Designing a minibinder for a β-strand of an RHS repeat protein

An exposed β-strand poses two chemical problems. Its backbone offers hydrogen bonds only to a partner lying in register, and its side chains mix nonpolar surfaces that favor burial with charges that need water or a polar partner. Here the strand belonged to an RHS repeat protein from Brevibacillus, and the partner was an 88-residue minibinder.

Target sequence: NIQTDRFGKVTDKEVTDGSTFQRWTLRYDANGQLVYLRDPENNVNEYGYDGLGNLVTVVENGTTSAVYTYNALSWKLSEKNPETKAEQYTYDKNGSVKTFQDKNGVLFS

Starting binder sequence: SEYEINLILYPKDGEIYVRVSIIIDGDEENEKLIADLPIEMPGVWSIIEKRLKKDLSPRAARKAVLDRLELARNKLGGMVPDEDFKLN

A model of the two together, with the target as the first chain:
């Protein structure tokens, strides 16, 4: 049996008879972009976007875990995570990846 | 309009149920139940998407379902691609 509030929403404090449940909470901005996600373990991800809708930041439990940059065509130029070198991309005129630098700083052509 | 979607998985009668509700513009007193159905029911996510379209645009309803497919059904053998999380 699961206890619920008046709208059928299960709360963490109302587990009865040994039942368990898992809850996710997702919040969206007025443009429909996902800005907040809480998982059943209370891990909170927050997402930031630029004016073109590109994902620019991911914050995990209050700590920035990813930062992305883009060129004017919204092609990804870099991804930076803690404690690693940034991944970096260059592109040819057709949008194909020309070079890639990985998180260890190794360049691929 | 801003909105919050709550997804809950819970055991009932030997099955796992998915319960989905929505709060529009922070109006918690009018939280609306979208579905409370067995997660293995054929077409359950299509039903949820159809019901969300009563309150959300088709694109927003589809994205909400895709976001939850990844979270609720990782065992489906695939992750939602990064493009589907990025509405550009």

All structures and binding outcomes below were computed predictions, not laboratory measurements.

In the starting model, the binder's first strand ran antiparallel to the target's. Binder Y3, I5, L7 and L9 formed backbone hydrogen bonds with target Y28, L26, W24 and Q22, respectively. From the binder's second helix, L71 lay against target W24, L26 and L37, while D67 hydrogen-bonded to target Y28. Every mutation was made in the binder, and each mutant was built from, and compared with, the best design so far.

Mutant 1. For K75→Y + D84→N, the direction of predicted binding was upward. Binder K75, on the second helix, had made no lasting contact, whereas the tyrosine rested against target Q22 and W24 in a shifted pose. An aromatic ring can cover part of a tryptophan and shield it from water, which plausibly helped. Binder loop position 84 stayed out of contact, although its contribution could not be separated. Both mutations were carried forward.

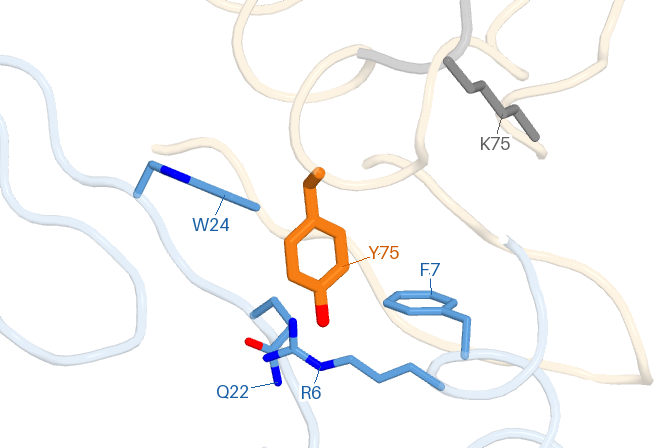
K75→Y with target R6, F7, Q22 and W24, the old binder laid onto the new pose (old side chain gray, new side chain orange, target residues blue). Each close-up shows one of several predicted models, with close polar atoms joined by dashes; the text follows the consensus of the predictions, so the two can differ.

Mutant 2. The prediction was that E4→N + R68→E greatly weakened binding. Binder E4 had lain against target T25 and R27, forming a salt bridge with the latter, and binder R68 had touched target L26 and hydrogen-bonded to target Y28. The mutant could not be placed reliably, so its contacts were unknown. Asparagine may have been too short to engage the arginine, or a carboxylate may have been a poor neighbor for the nonpolar leucine. The pair was discarded.

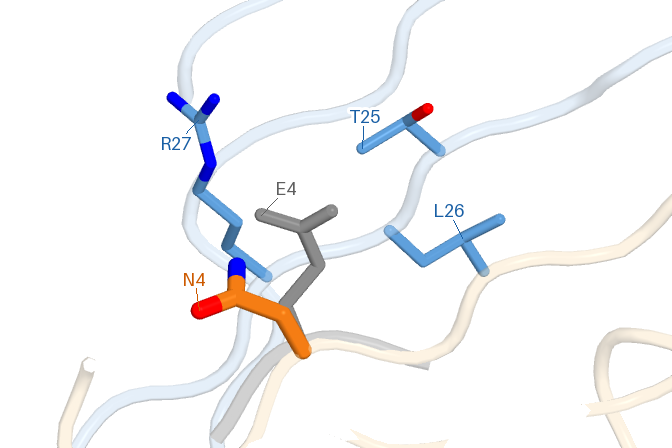
E4→N with target T25, L26 and R27, the mutant laid onto the earlier design's pose.

Mutant 3. Carrying E15→Q + K63→L, the binder was expected to be far weaker than the best design so far. Binder position 15, on the second strand, had no stable contact in either form. On the second helix, K63 had leaned against target Y28, but the leucine lost this contact and the pose moved. Lysine's long, flexible chain perhaps reached a ring that the shorter, branched leucine could not. Neither mutation was kept.

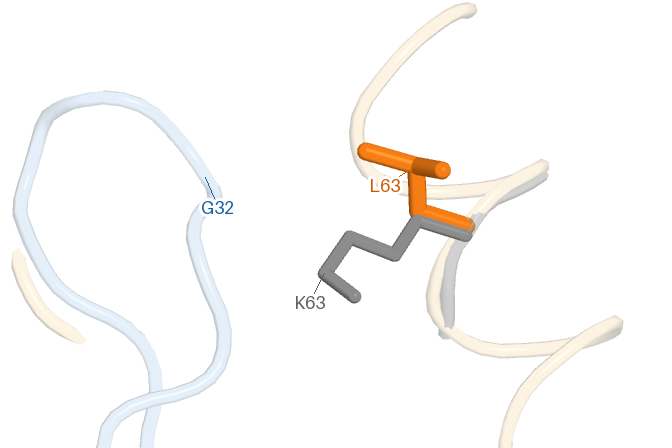
K63→L with target G32, the old binder laid onto the new pose.

Mutant 4. The modelled grip of the Y10→R + G77→K mutant loosened. Arginine at binder position 10, on the first strand, lay against target F21 as the tyrosine had, and binder loop position 77 remained out of contact. The pose shifted, but these contacts did not explain the loss or show which mutation caused it. The mutant was set aside.

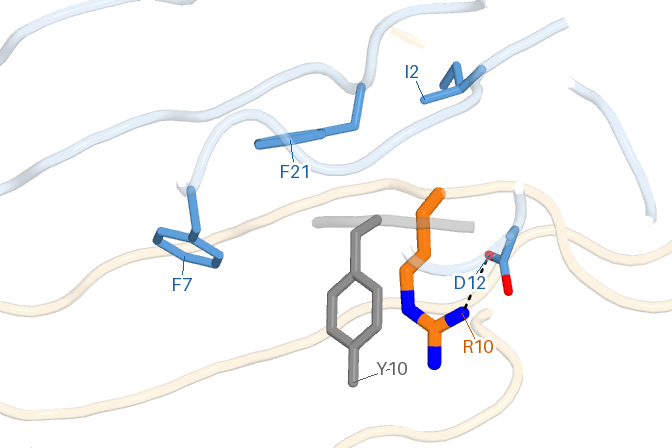
Y10→R with target I2, F7, D12 and F21.

Mutant 5. When I5→Y + K63→T was introduced, predicted binding was severely weakened. Both original residues had touched target Y28, and binder I5 had also paired with the backbone of target L26. No dependable pose emerged for the mutant. A bulky tyrosine on the strand may have crowded this region, while a short threonine on the helix may have fallen short of the target ring. The best design so far stood.

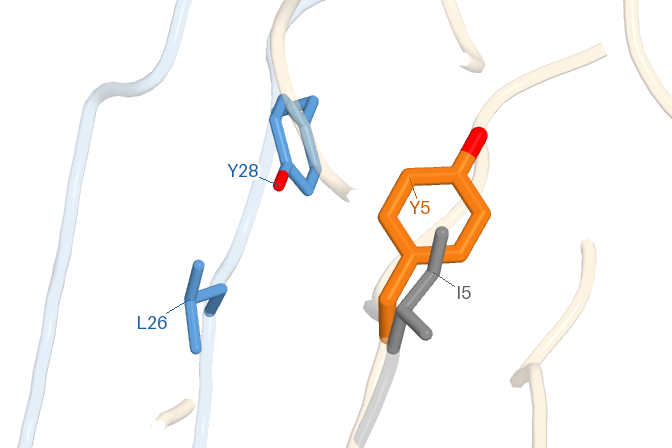
I5→Y with target L26 and Y28, the mutant laid onto the earlier design's pose.

Mutant 6. For Y10→D + L71→W, computed binding moved sharply downward. Binder Y10 had covered target F21, and binder L71 had reached from the second helix to target W24 and L26. The mutant's placement was too uncertain to assign new contacts. Aspartate offers little nonpolar surface to a phenyl ring, and tryptophan may have overfilled the space occupied by leucine, so either could have been responsible. Both were dropped.

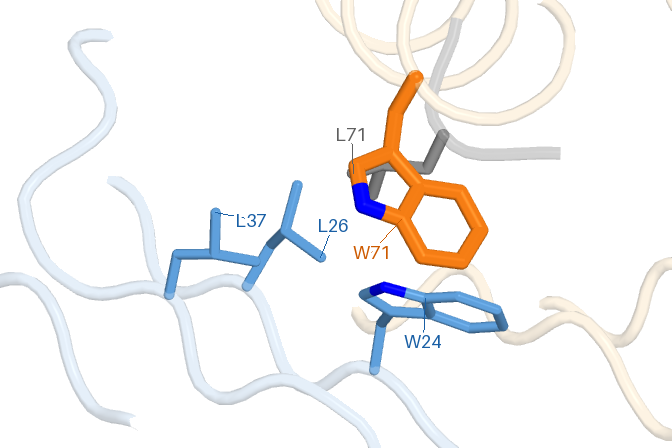
L71→W with target W24, L26 and L37, the mutant laid onto the earlier design's pose.

Mutant 7. The prediction was that P11→E + R68→L strengthened binding. On the second helix, L68 retained the contact with target L26 but gave up arginine's hydrogen bond to target Y28. On the first strand, P11 had only grazed target T20, and E11 similarly grazed target S19 and T20. Binder N6 also gained a hydrogen bond to target R23. Leucine may have been a better match for its nonpolar neighbor, and replacing proline, which lacks a backbone NH, may have steadied the strand. Neither effect was isolated, and both mutations were carried forward.

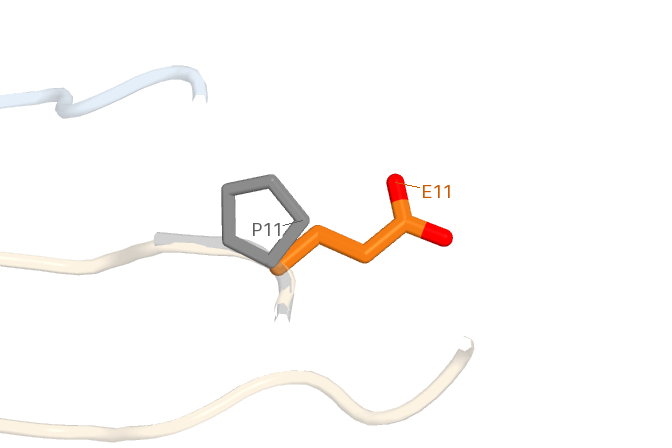
P11→E, the old binder laid onto the new pose, with no target residue near enough to draw.

Mutant 8. Carrying E4→Q + L33→E, the binder was expected to hold about as well as the best design so far. Binder Q4 still lay against target T25 and R27, with a hydrogen bond replacing the salt bridge. Binder position 33, on the third strand, stayed out of contact, and binder N6 lost its bond to target R23. Because glutamine keeps glutamate's length, the comparison with mutant 2 suggested that reach might matter more than charge at position 4. The pair was not adopted.

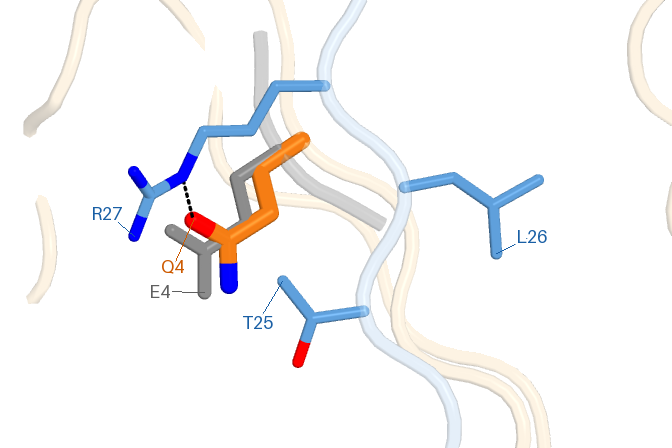
E4→Q with target T25, L26 and R27.

Mutant 9. The modelled grip of the E31→M + Y75→I mutant neither tightened nor loosened appreciably. Binder I75 kept the contact with target W24 but lost that with target Q22. In a binder loop, M31 just brushed target E14, where glutamate had made no lasting contact, and binder N6 settled against target T25. Covering the tryptophan therefore seemed the main task of position 75, and an aliphatic side chain apparently sufficed. Neither mutation was retained.

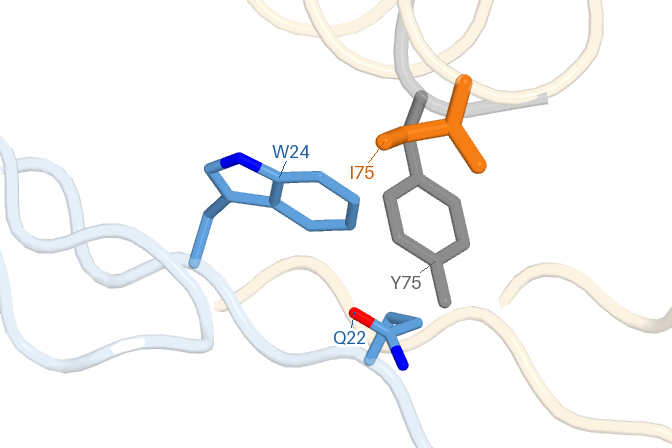
Y75→I with target Q22 and W24.

Mutant 10. When L9→M + A64→N was introduced, predicted binding was left essentially unchanged. Methionine, nonpolar and similar in size to leucine, preserved both the backbone bond to target Q22 and the contact with target W24. On the binder's second helix, N64 rested against target Y28, which alanine had scarcely reached, but the added contact brought no evident net benefit. The mutant was not taken further.

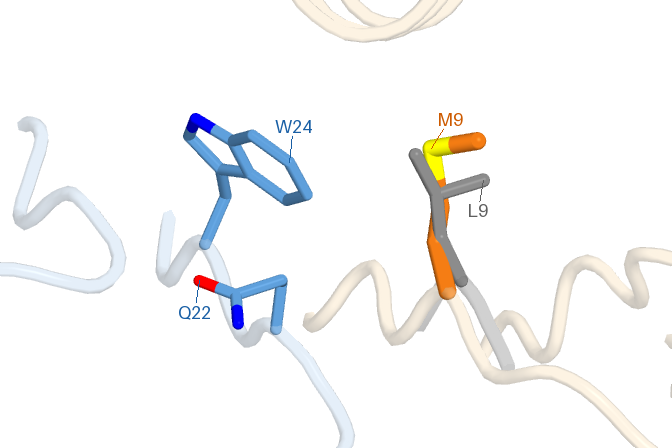
L9→M with target Q22 and W24.

Mutant 11. For S1→G + Y10→R, computed binding moved in no clear direction. Binder position 1 only skimmed target D29 and A30 in either form. Binder R10 kept the contact with target F21, added a salt bridge to target D17, and touched and hydrogen-bonded to target S19. Nearby, binder E11 paired with the backbone of target T20, and binder K12 engaged target D17. The new polar bonds may only have repaid the cost of displacing water. The same arginine had accompanied a loss in mutant 4, so the background or partner mutation evidently mattered. The pair was not kept.

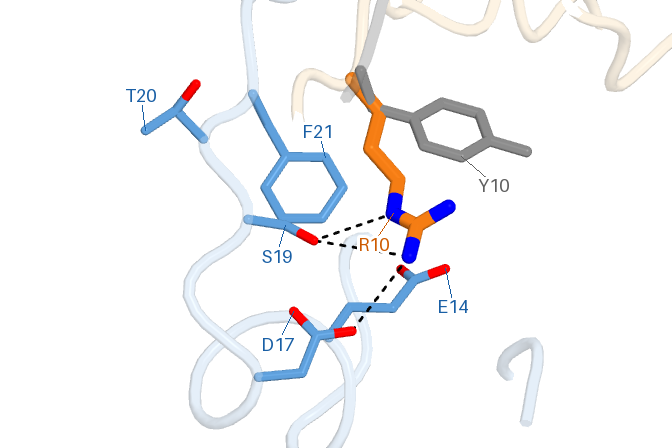
Y10→R with target E14, D17, S19, T20 and F21.

Mutant 12. The prediction was that E2→Q + I8→Q left binding about the same. Both first-strand positions kept their neighbors, with binder Q2 against target D29 and binder Q8 against target F21 and R23. Glutamine's methylene groups could presumably stand in for isoleucine, and removing a negative charge beside the aspartate gave no apparent advantage. The best design so far was unchanged.

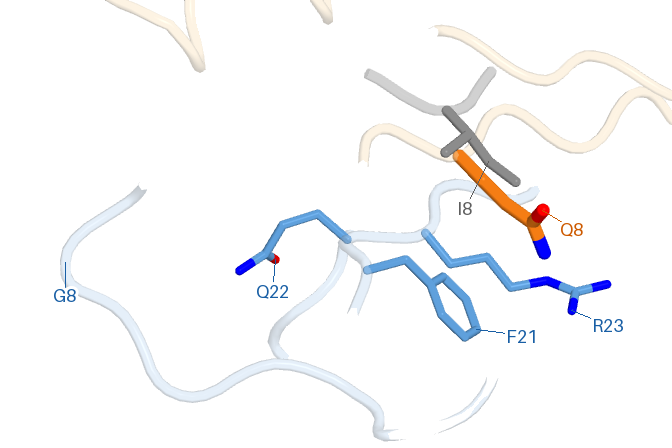
I8→Q with target G8, F21, Q22 and R23.

Mutant 13. Carrying Y3→Q + I8→Q, the binder was expected to be little different in strength from the best design so far. Binder Q3 kept the backbone bond to target Y28 but lost tyrosine's side-chain contacts with target Y28 and G32, and binder E2 parted from target D29. Binder Q8 again touched target F21 and R23. Position 3 thus appeared to contribute mainly through its backbone. Neither mutation was adopted.

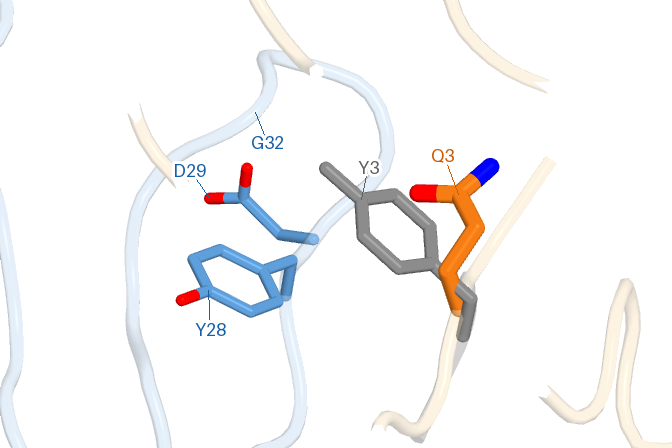
Y3→Q with target Y28, D29 and G32.

Mutant 14. The modelled grip of the E4→Q + Y75→H mutant stayed much as it was. Binder Q4 again exchanged the salt bridge to target R27 for a hydrogen bond, and binder H75 met target Q22 and W24 as tyrosine had, suggesting that a smaller ring gave adequate cover. Binder N6 lost its hydrogen bonds to target R23 and T25 at no obvious cost. The mutant was set aside.

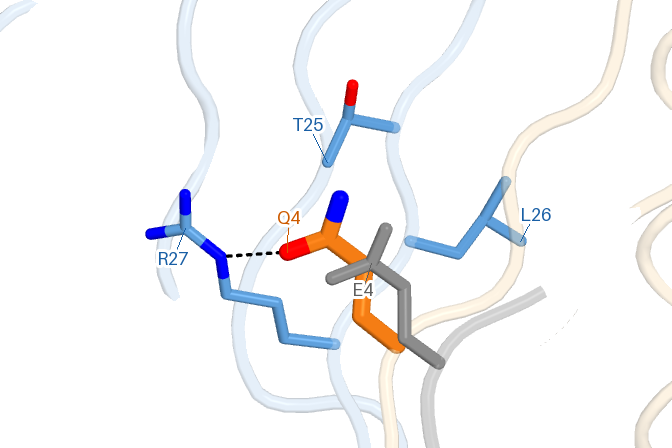
E4→Q with target T25, L26 and R27.

Mutant 15. When E31→N + D67→A was introduced, predicted binding was essentially unaltered. Binder D67 had hydrogen-bonded to target Y28, whereas alanine only brushed target L26 and Y28. Binder loop position 31 remained out of contact. Elsewhere in the binder, I5 lost its contact with target Y28, N6 settled against target T25, and K63 bonded to the backbone of target G32. The aspartate's bond was perhaps dispensable, or else offset by these adjustments. The pair was not retained.

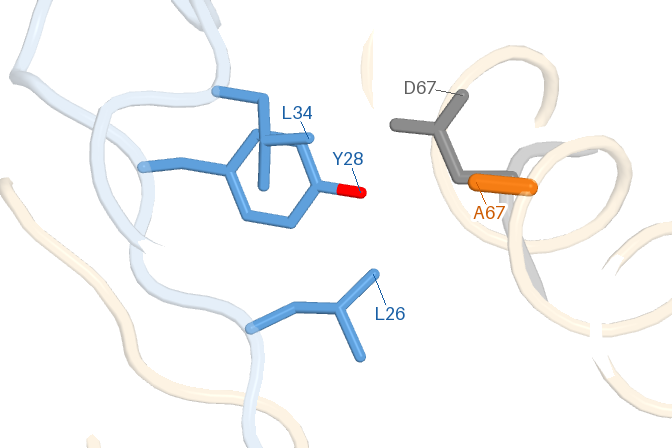
D67→A with target L26, Y28 and L34.

Mutant 16. For Y3→I + L9→F, computed binding stayed about level. Both positions kept their backbone bonds, to target Y28 and Q22 respectively. Binder I3 lost tyrosine's side-chain contacts with target Y28 and G32, and binder E2 again left target D29. Binder F9 lay against target W24 as leucine had, so this position seemed to accept a larger nonpolar group. Neither mutation was carried forward.

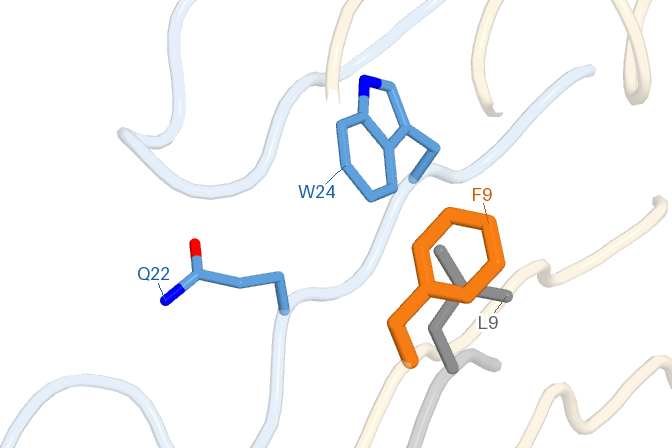
L9→F with target Q22 and W24.

The best design overall was mutant 7, which differed from the start by P11→E + R68→L + K75→Y + D84→N. It was predicted to bind far better than the starting design, and its interface was modelled with confidence.

Final binder sequence: SEYEINLILYEKDGEIYVRVSIIIDGDEENEKLIADLPIEMPGVWSIIEKRLKKDLSPRAARKAVLDLLELARNYLGGMVPDENFKLN

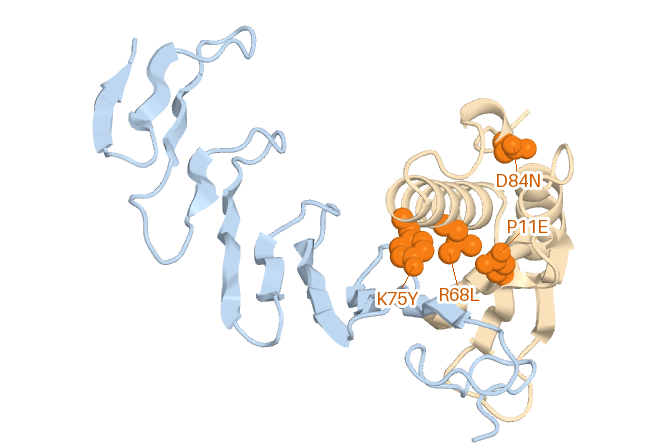
The whole final complex, with the target pale blue, the binder pale orange and the side chains that differ from the start as orange spheres.

For this target, the predictions favored a binder strand whose positions 3, 5, 7 and 9 paired with the target backbone, backed by a helix covering target W24 and L26. The nonpolar center used binder I5, L7, L68 and L71, with leucine, methionine or phenylalanine at position 9 and tyrosine, isoleucine or histidine at position 75. Around it, the favored binders kept a long polar residue, glutamate or glutamine, at position 4 opposite target R27, and lysine at position 63. Binder position 10 met target F21 with tyrosine or, in one setting, arginine. Binder positions 2, 3, 8 and 67 tolerated the replacements tried, and extra polar bonds at the rim brought no clear predicted gain.

The predictions argued against large aromatics at binder positions 5 and 71, carboxylates at 10 and 68, and shorter side chains at 4 and 63. Each of these was tested alongside a second mutation, so the individual cautions remained inferences.